The surface covered by the binder ran from one helix of the target, across several strands and their loops, to a second helix, mixing nonpolar side chains with charged ones. It belonged to an anticodon-binding domain-containing protein from Candidatus Uhrbacteria, and the binder was a helical miniprotein of 94 residues. All structures and outcomes here were computed rather than measured, so real binding may differ.

Target sequence: MGVLIEHYAGAFPFWLAPAQVRIATVSEAFIPFATTILDQLTDAGIRAELDDSNEKVGKKIRDAATMKVPWTIVIGQKEVDGGDFKVNVFGQTEDVMIAASELVAKAVEASKFPIV

Starting binder sequence: MKAIKDVIEAGLKSGDFKATAILAKGLAKDEIKKLRAEYKKDPSAATRRKIIIAEIVYNNADQVIDILDEGNGGSPMNIHIARFLLSYSLYYLQ

The two are predicted to dock like this:
């Protein structure tokens, strides 16, 4: 069966994106926790990246949006303390609040290839 | 910190993100100055946390101004980033 695959307009859908999740830390103090989240995602087969640079978190968010990464997650003290993740979804006007216990499952669900 | 929270809430409703960020940055700068003086006199974890939150607000507001001052600052992508930066700041202020 020949299928003509058209490029998704200006951005990849989550399941096709080369980098699906980009994690941005508020400061270097949060890199250890962010690494545990990165490991959980990559262990589940999610293509995730960590921005552990010394840049301000605002620049990290801007860089992720410029790269058109489907999900951007910011990790600071509130997230380390067990607060929900406020996830920026590229192209959406509202953020998604995801509990820490649900993050990996929701990413795996988003990564599934659509059934024809 | 209440004044900063109120400004950001109003700005998220109005959609005037640049004006919101200018006000929030100025208020955060003043708050950081006050909190650092307080911390110097009476160091506490609570005061340190407030300084960190105000610094997040300041830096995010600065990025909003930078993004919206660019030649394509009115683009849907830049407006989306600006909204997220302000919304994320508000999450920490609650």
């Amino acid at each position: 069966m020949g299928v003509l695959i058209e490029h998704y307009a200006g951005a990849f859908p989550f399941w096709l994106a080369p980098a699906q999740v980009r994690i941005a830390t508020v400061s270097e103090a949060f890199i250890p926790f962010a690494t545990t989240i990165l490991d959980q995602l990559t262990d589940a087969g999610i293509r995730a990246e960590l921005d552990d640079s010394n840049e301000k978190v605002g620049k990290k968010i801007r860089d992720a949006a410029t790269m058109k990464v489907p999900w951007t997650i910011v990790i600071g003290q509130k997230e380390v303390d067990g607060g929900d993740f406020k996830v920026n979804v590229f192209g959406q006007t509202e953020d998604v609040m995801i509990a820490a216990s649900e993050l990996v499952a929701k990413a795996v669900e988003a990564s599934k290839f659509p059934i024809v | 910190m209440k004044a900063i929270k109120d400004v950001i809430e109003a700005g998220l409703k109005s959609g005037d993100f640049k004006a919101t960020a200018i006000l929030a940055k100025g208020l955060a700068k003043d708050e950081i100055k006050k909190l650092r003086a307080e911390y110097k006199k009476d160091p506490s974890a609570a005061t340190r946390r407030k300084i960190i939150i105000a610094e997040i607000v300041y830096n995010n507001a600065d990025q909003v101004i930078d993004i919206l001052d660019e030649g394509n600052g009115g683009s849907p992508m830049n407006i989306h980033i600006a909204r997220f930066l302000l919304s994320y700041s508000l999450y920490y202020l609650q």

The binder's helix 3 lay against target V26, K56, G58 and R62. Its helix 4 crossed target I61 and V74 and reached K78, E79, K86 and D95.

Round 1 made the replacement Q63K in binder helix 3, where the glutamine had rested on target G58 and hydrogen-bonded to R62. The modeled complex suggested that Q63K greatly loosened binding relative to the starting design. The variant could not be placed reliably on the target. A positive charge beside target K59 and R62 was probably unfavorable, and the glutamine was kept.

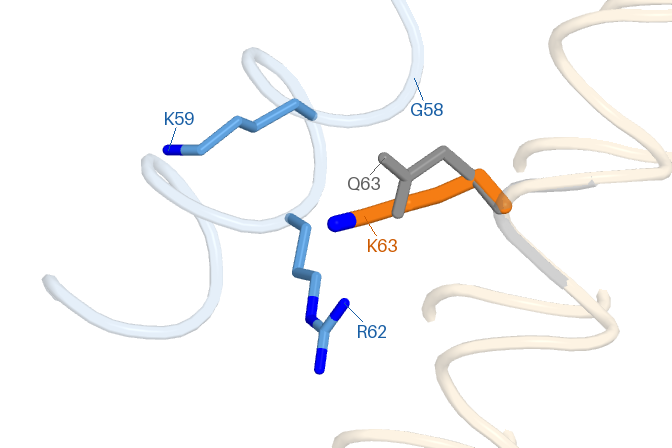
Q63K laid onto the earlier design's pose near target G58, K59 and R62, with the old side chain gray, the new one orange and target residues blue. Dashes in these pictures mark polar contacts in a single prediction; the description keeps to bonds found in a majority of the models.

Round 2 combined D66S and S87W. Binder D66, in helix 3, had no steady partner, while S87, in helix 4, hydrogen-bonded to target K86 and D95. Judged against the best design so far, the variant's predicted hold on the target was far looser. No dependable pose emerged. Tryptophan may have crowded the serine's polar site, but this round alone could not separate the replacements, and neither was retained.

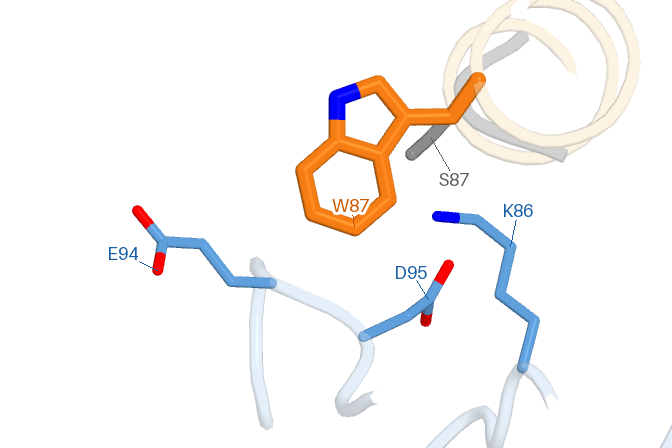
S87W beside target K86, E94 and D95.

Round 3 tried R83K in helix 4. The arginine had lain against target T93, hydrogen-bonded to its backbone and formed a salt bridge with D95. Carrying R83K, the design was predicted to be a weaker binder than the best design so far. Lysine kept the backbone bond but paired with target E94 instead. Binder S87 also lost its bond to target D95, and binder Y92 its packing against target G76. Arginine's longer reach and broad charged tip seemed to suit D95 better, and it stayed.

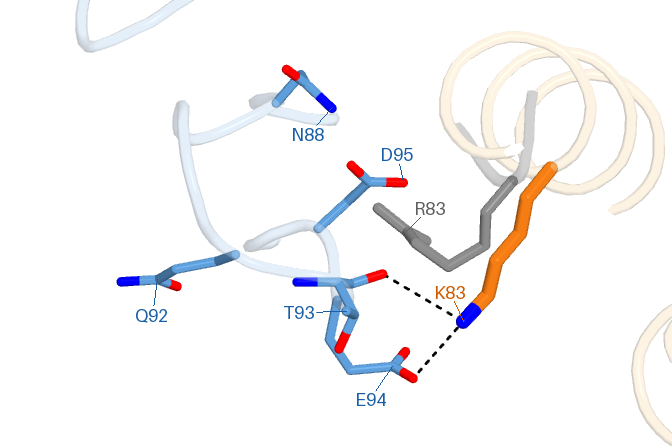
R83K among target N88, Q92, T93, E94 and D95.

Round 4 introduced Q63N, shortening the binder glutamine that touched target G58 and R62. The modeled complex suggested looser binding than for the best design so far. The new contacts were uncertain, but an amide held one carbon closer to the helix may have fallen short of the target. The replacement was dropped.

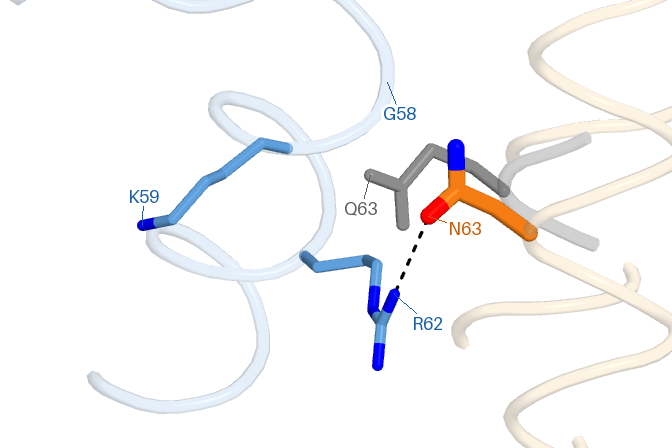
Q63N near target G58, K59 and R62.

Round 5 tested Y91F in helix 4. The tyrosine had packed against target K78, K86 and M97 and hydrogen-bonded to the backbone of D84, while its own backbone bonded to K78. Against the best design so far, the variant's computed hold was much looser, and its position on the target was unresolved. Since phenylalanine lacks only the hydroxyl, the bond to target D84 was plausibly an important anchor. Tyrosine was retained.

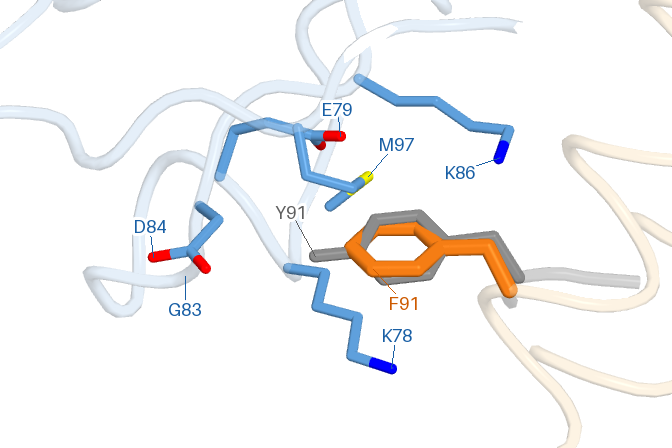
Y91F with target K78, D84, K86 and M97.

Round 6 made N60T in helix 3, where the asparagine only grazed target V57 and G58. With N60T, the design was expected to bind more weakly than the best design so far, and it was set aside. No trustworthy pose was found, and the faint original contacts did not explain the loss.

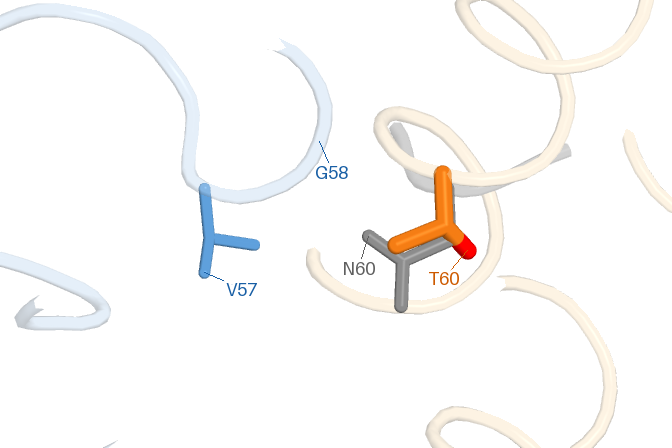
N60T next to target V57 and G58.

Round 7 paired E70D with Y88W. Binder E70, in a loop, had formed a salt bridge with target R62, while binder Y88, in helix 4, lay against target V74 and K86 and hydrogen-bonded to E79. The modeled complex suggested that the pair loosened binding relative to the best design so far. The bound arrangement was unclear. A shorter acid might have reached R62 poorly, or the larger ring might have fitted badly. Both replacements were discarded.

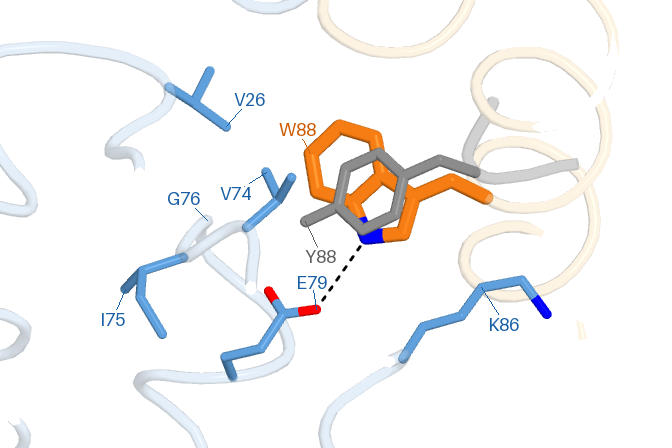
Y88W with target V26, V74, E79 and K86.

Round 8 made S87W alone, replacing the binder serine that bonded to target K86 and D95. Judged against the best design so far, its predicted hold was far looser, and it was rejected. Although it yielded no reliable contacts, the result showed that tryptophan could produce a large loss without D66S. Its bulk probably did not fit where a small hydroxyl had linked the charged side chains.

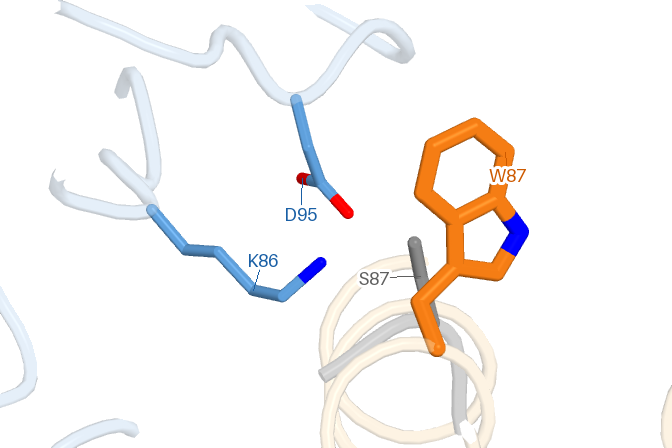
S87W beside target K86 and D95.

Round 9 brought R83H and L85Q into helix 4. Binder R83 had engaged target T93 and D95, and binder L85 had sat against target G58 and I61. Carrying both, the design was predicted to be a much weaker binder than the best design so far. It had no well-defined pose and was not kept. Histidine, short and mostly neutral, may have forfeited the salt bridge, and glutamine may have put a polar group on a nonpolar patch, but their shares were unknown.

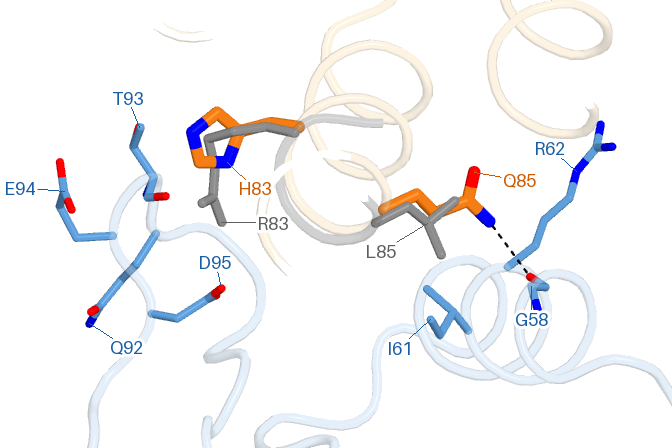
R83H and L85Q with target G58, I61, T93 and D95.

Round 10 tried S87E at the binder serine linking target K86 and D95. The modeled complex suggested that glutamate loosened binding compared with the best design so far. Its contacts could not be established. Any attraction to target K86 was perhaps outweighed by extra length and repulsion from D95, and serine remained.

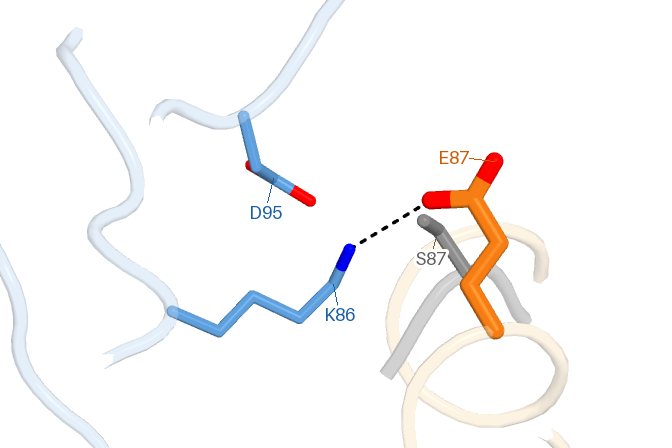
S87E near target K86 and D95.

Round 11 made Y92F near the end of helix 4. The tyrosine had packed against target G76, K78 and E79, hydrogen-bonding to E79 and to the backbone of G76, Q77 and K78. Beside the best design so far, the variant's computed hold was far looser, and it found no convincing placement. This stretch of exposed backbone apparently needed a polar partner, which a bare ring could not supply. The starting design remained the best design so far.

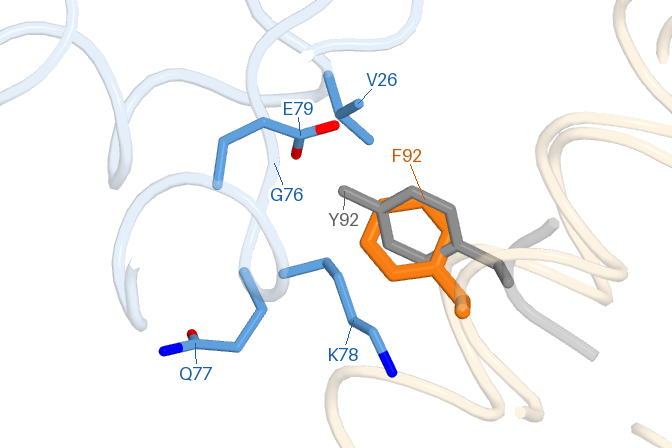
Y92F with target G76, Q77, K78 and E79.

Round 12 tested Y88F, removing the hydroxyl from the binder tyrosine that touched target V74 and K86 and bonded to E79. Carrying Y88F, the design was predicted to be a stronger binder than the best design so far. Of those contacts, phenylalanine kept only the packing against V74. The site probably favored a nonpolar ring, with the hydroxyl's bond failing to repay the cost of leaving water. Y88F was carried forward.

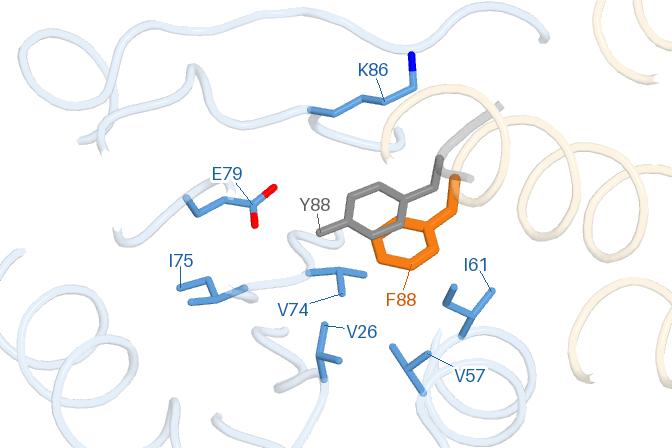
Y88F among target V26, V57, I61, V74, E79 and K86.

Round 13 added D66L and Y91N. In the Y88F design, binder D66 formed a salt bridge with target R62, and binder Y91 still lay against target K78, K86 and M97 and bonded to the backbone of D84. The modeled complex suggested that the pair greatly loosened binding relative to the best design so far. No pose could be trusted. Loss of the tyrosine was a likely cause, given round 5, but loss of the salt bridge could also have contributed. Neither replacement was kept.

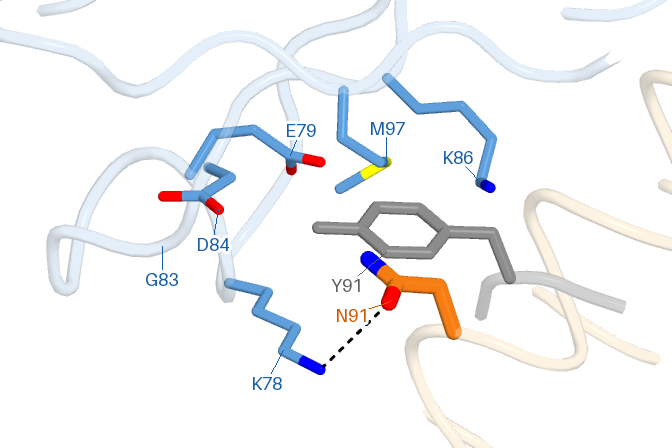
Y91N with target K78, D84, K86 and M97.

Round 14 introduced S87P, at a binder serine now hydrogen-bonded only to target D95. Judged against the best design so far, the variant's expected hold was much looser, and its contacts were undetermined. Proline lacks both the hydroxyl and a backbone amide hydrogen, so it may have distorted helix 4 as well as removing the bond. It was discarded.

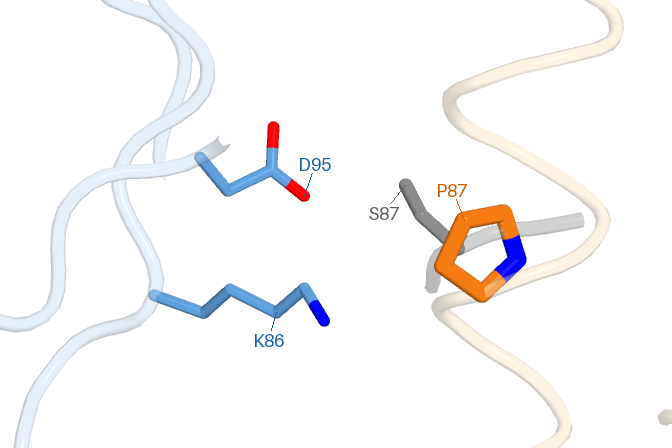
S87P beside target K86 and D95.

Round 15 made I81V in helix 4, where isoleucine had rested against target R62 and A65. With I81V, the design was predicted to bind more strongly than the best design so far. Valine touched target I61 and R62, and binder M77 gained contact with R62, although binder Y92 lost its bond to the backbone of target G76. The smaller side chain may have let the helices settle together more comfortably. I81V was carried forward with Y88F.

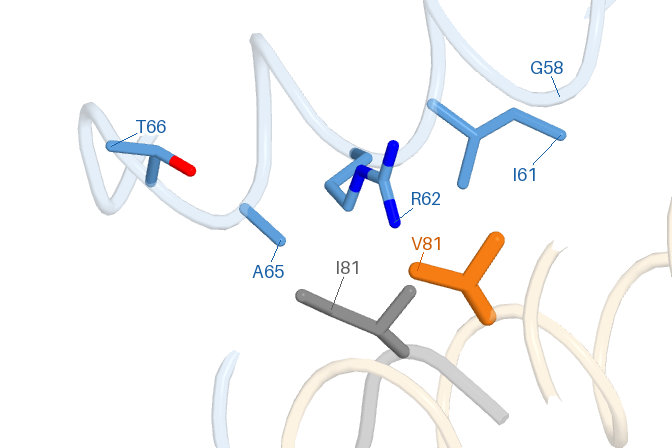
I81V with target I61, R62 and A65.

Round 16 combined Q63E and Y92Q. Binder Q63 by now touched target K56 and bonded to the backbone of G58. Binder Y92 lay against target G76, K78 and E79, bonding to E79 and to the backbone of Q77 and K78. The modeled complex suggested that the pair tightened binding relative to the best design so far, and both were kept.

Binder E63 packed against target K56 and G58 and hydrogen-bonded to the backbone of V57, G58 and K59. These residues began a helix, where free backbone amides generally welcome a negative charge. Binder Q92 preserved the tyrosine's hydrogen bonds, suggesting that polarity mattered more there than a ring. Elsewhere, binder R49 and I53 met target Q77, and R49 gained a salt bridge with target D81, while binder M77, H80 and V81 lost contacts with target T66, N88 and I61, respectively. Neither replacement could be credited alone.

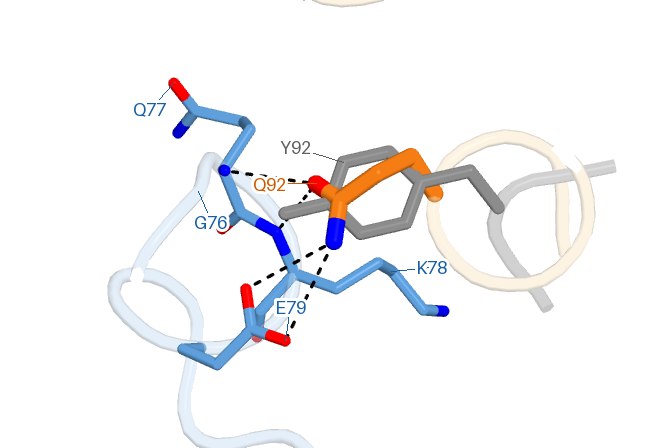
Y92Q with target G76, Q77, K78 and E79.

The best design overall carried Q63E, I81V, Y88F and Y92Q. Its interface was modeled with confidence, and its predicted binding was far better than that of the starting design.

Final binder sequence: MKAIKDVIEAGLKSGDFKATAILAKGLAKDEIKKLRAEYKKDPSAATRRKIIIAEIVYNNADEVIDILDEGNGGSPMNIHVARFLLSFSLYQLQ

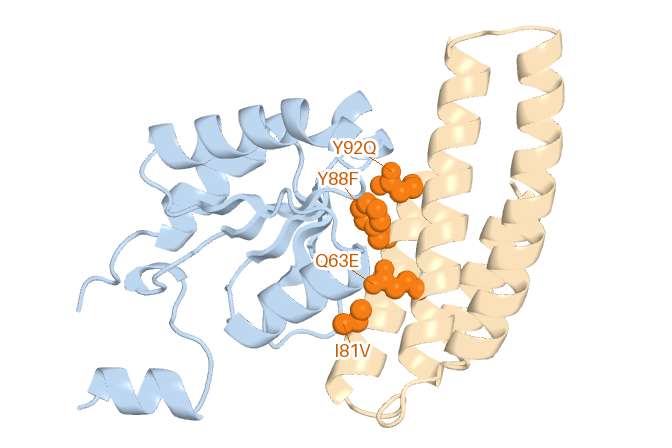
The whole final complex, with the target pale blue, the binder pale orange and the side chains that differ from the start as orange spheres.

The predictions favored an interface carried by binder helix 4, with nonpolar V81, F84, L85 and F88 covering the target surface around G58, I61 and V74. Valine was preferred to isoleucine at 81 and phenylalanine to tyrosine at 88, while the roles of F84 and L85 were inferred mainly from their contacts. Around this center, the favored binder had arginine at 83 for target D95, a small hydroxyl at 87 near target K86, tyrosine at 91 for the backbone of target D84, and a hydrogen-bonding side chain at 92 for target Q77 to E79. In helix 3, asparagine was preferred to threonine at 60, and glutamate at 63, tested only alongside Q92, suited the start of the target helix. The predictions argued against lysine or a shortened amide at binder position 63, lysine at 83, a bulky, acidic or helix-breaking residue at 87, and a ring without a hydroxyl at 91 or 92.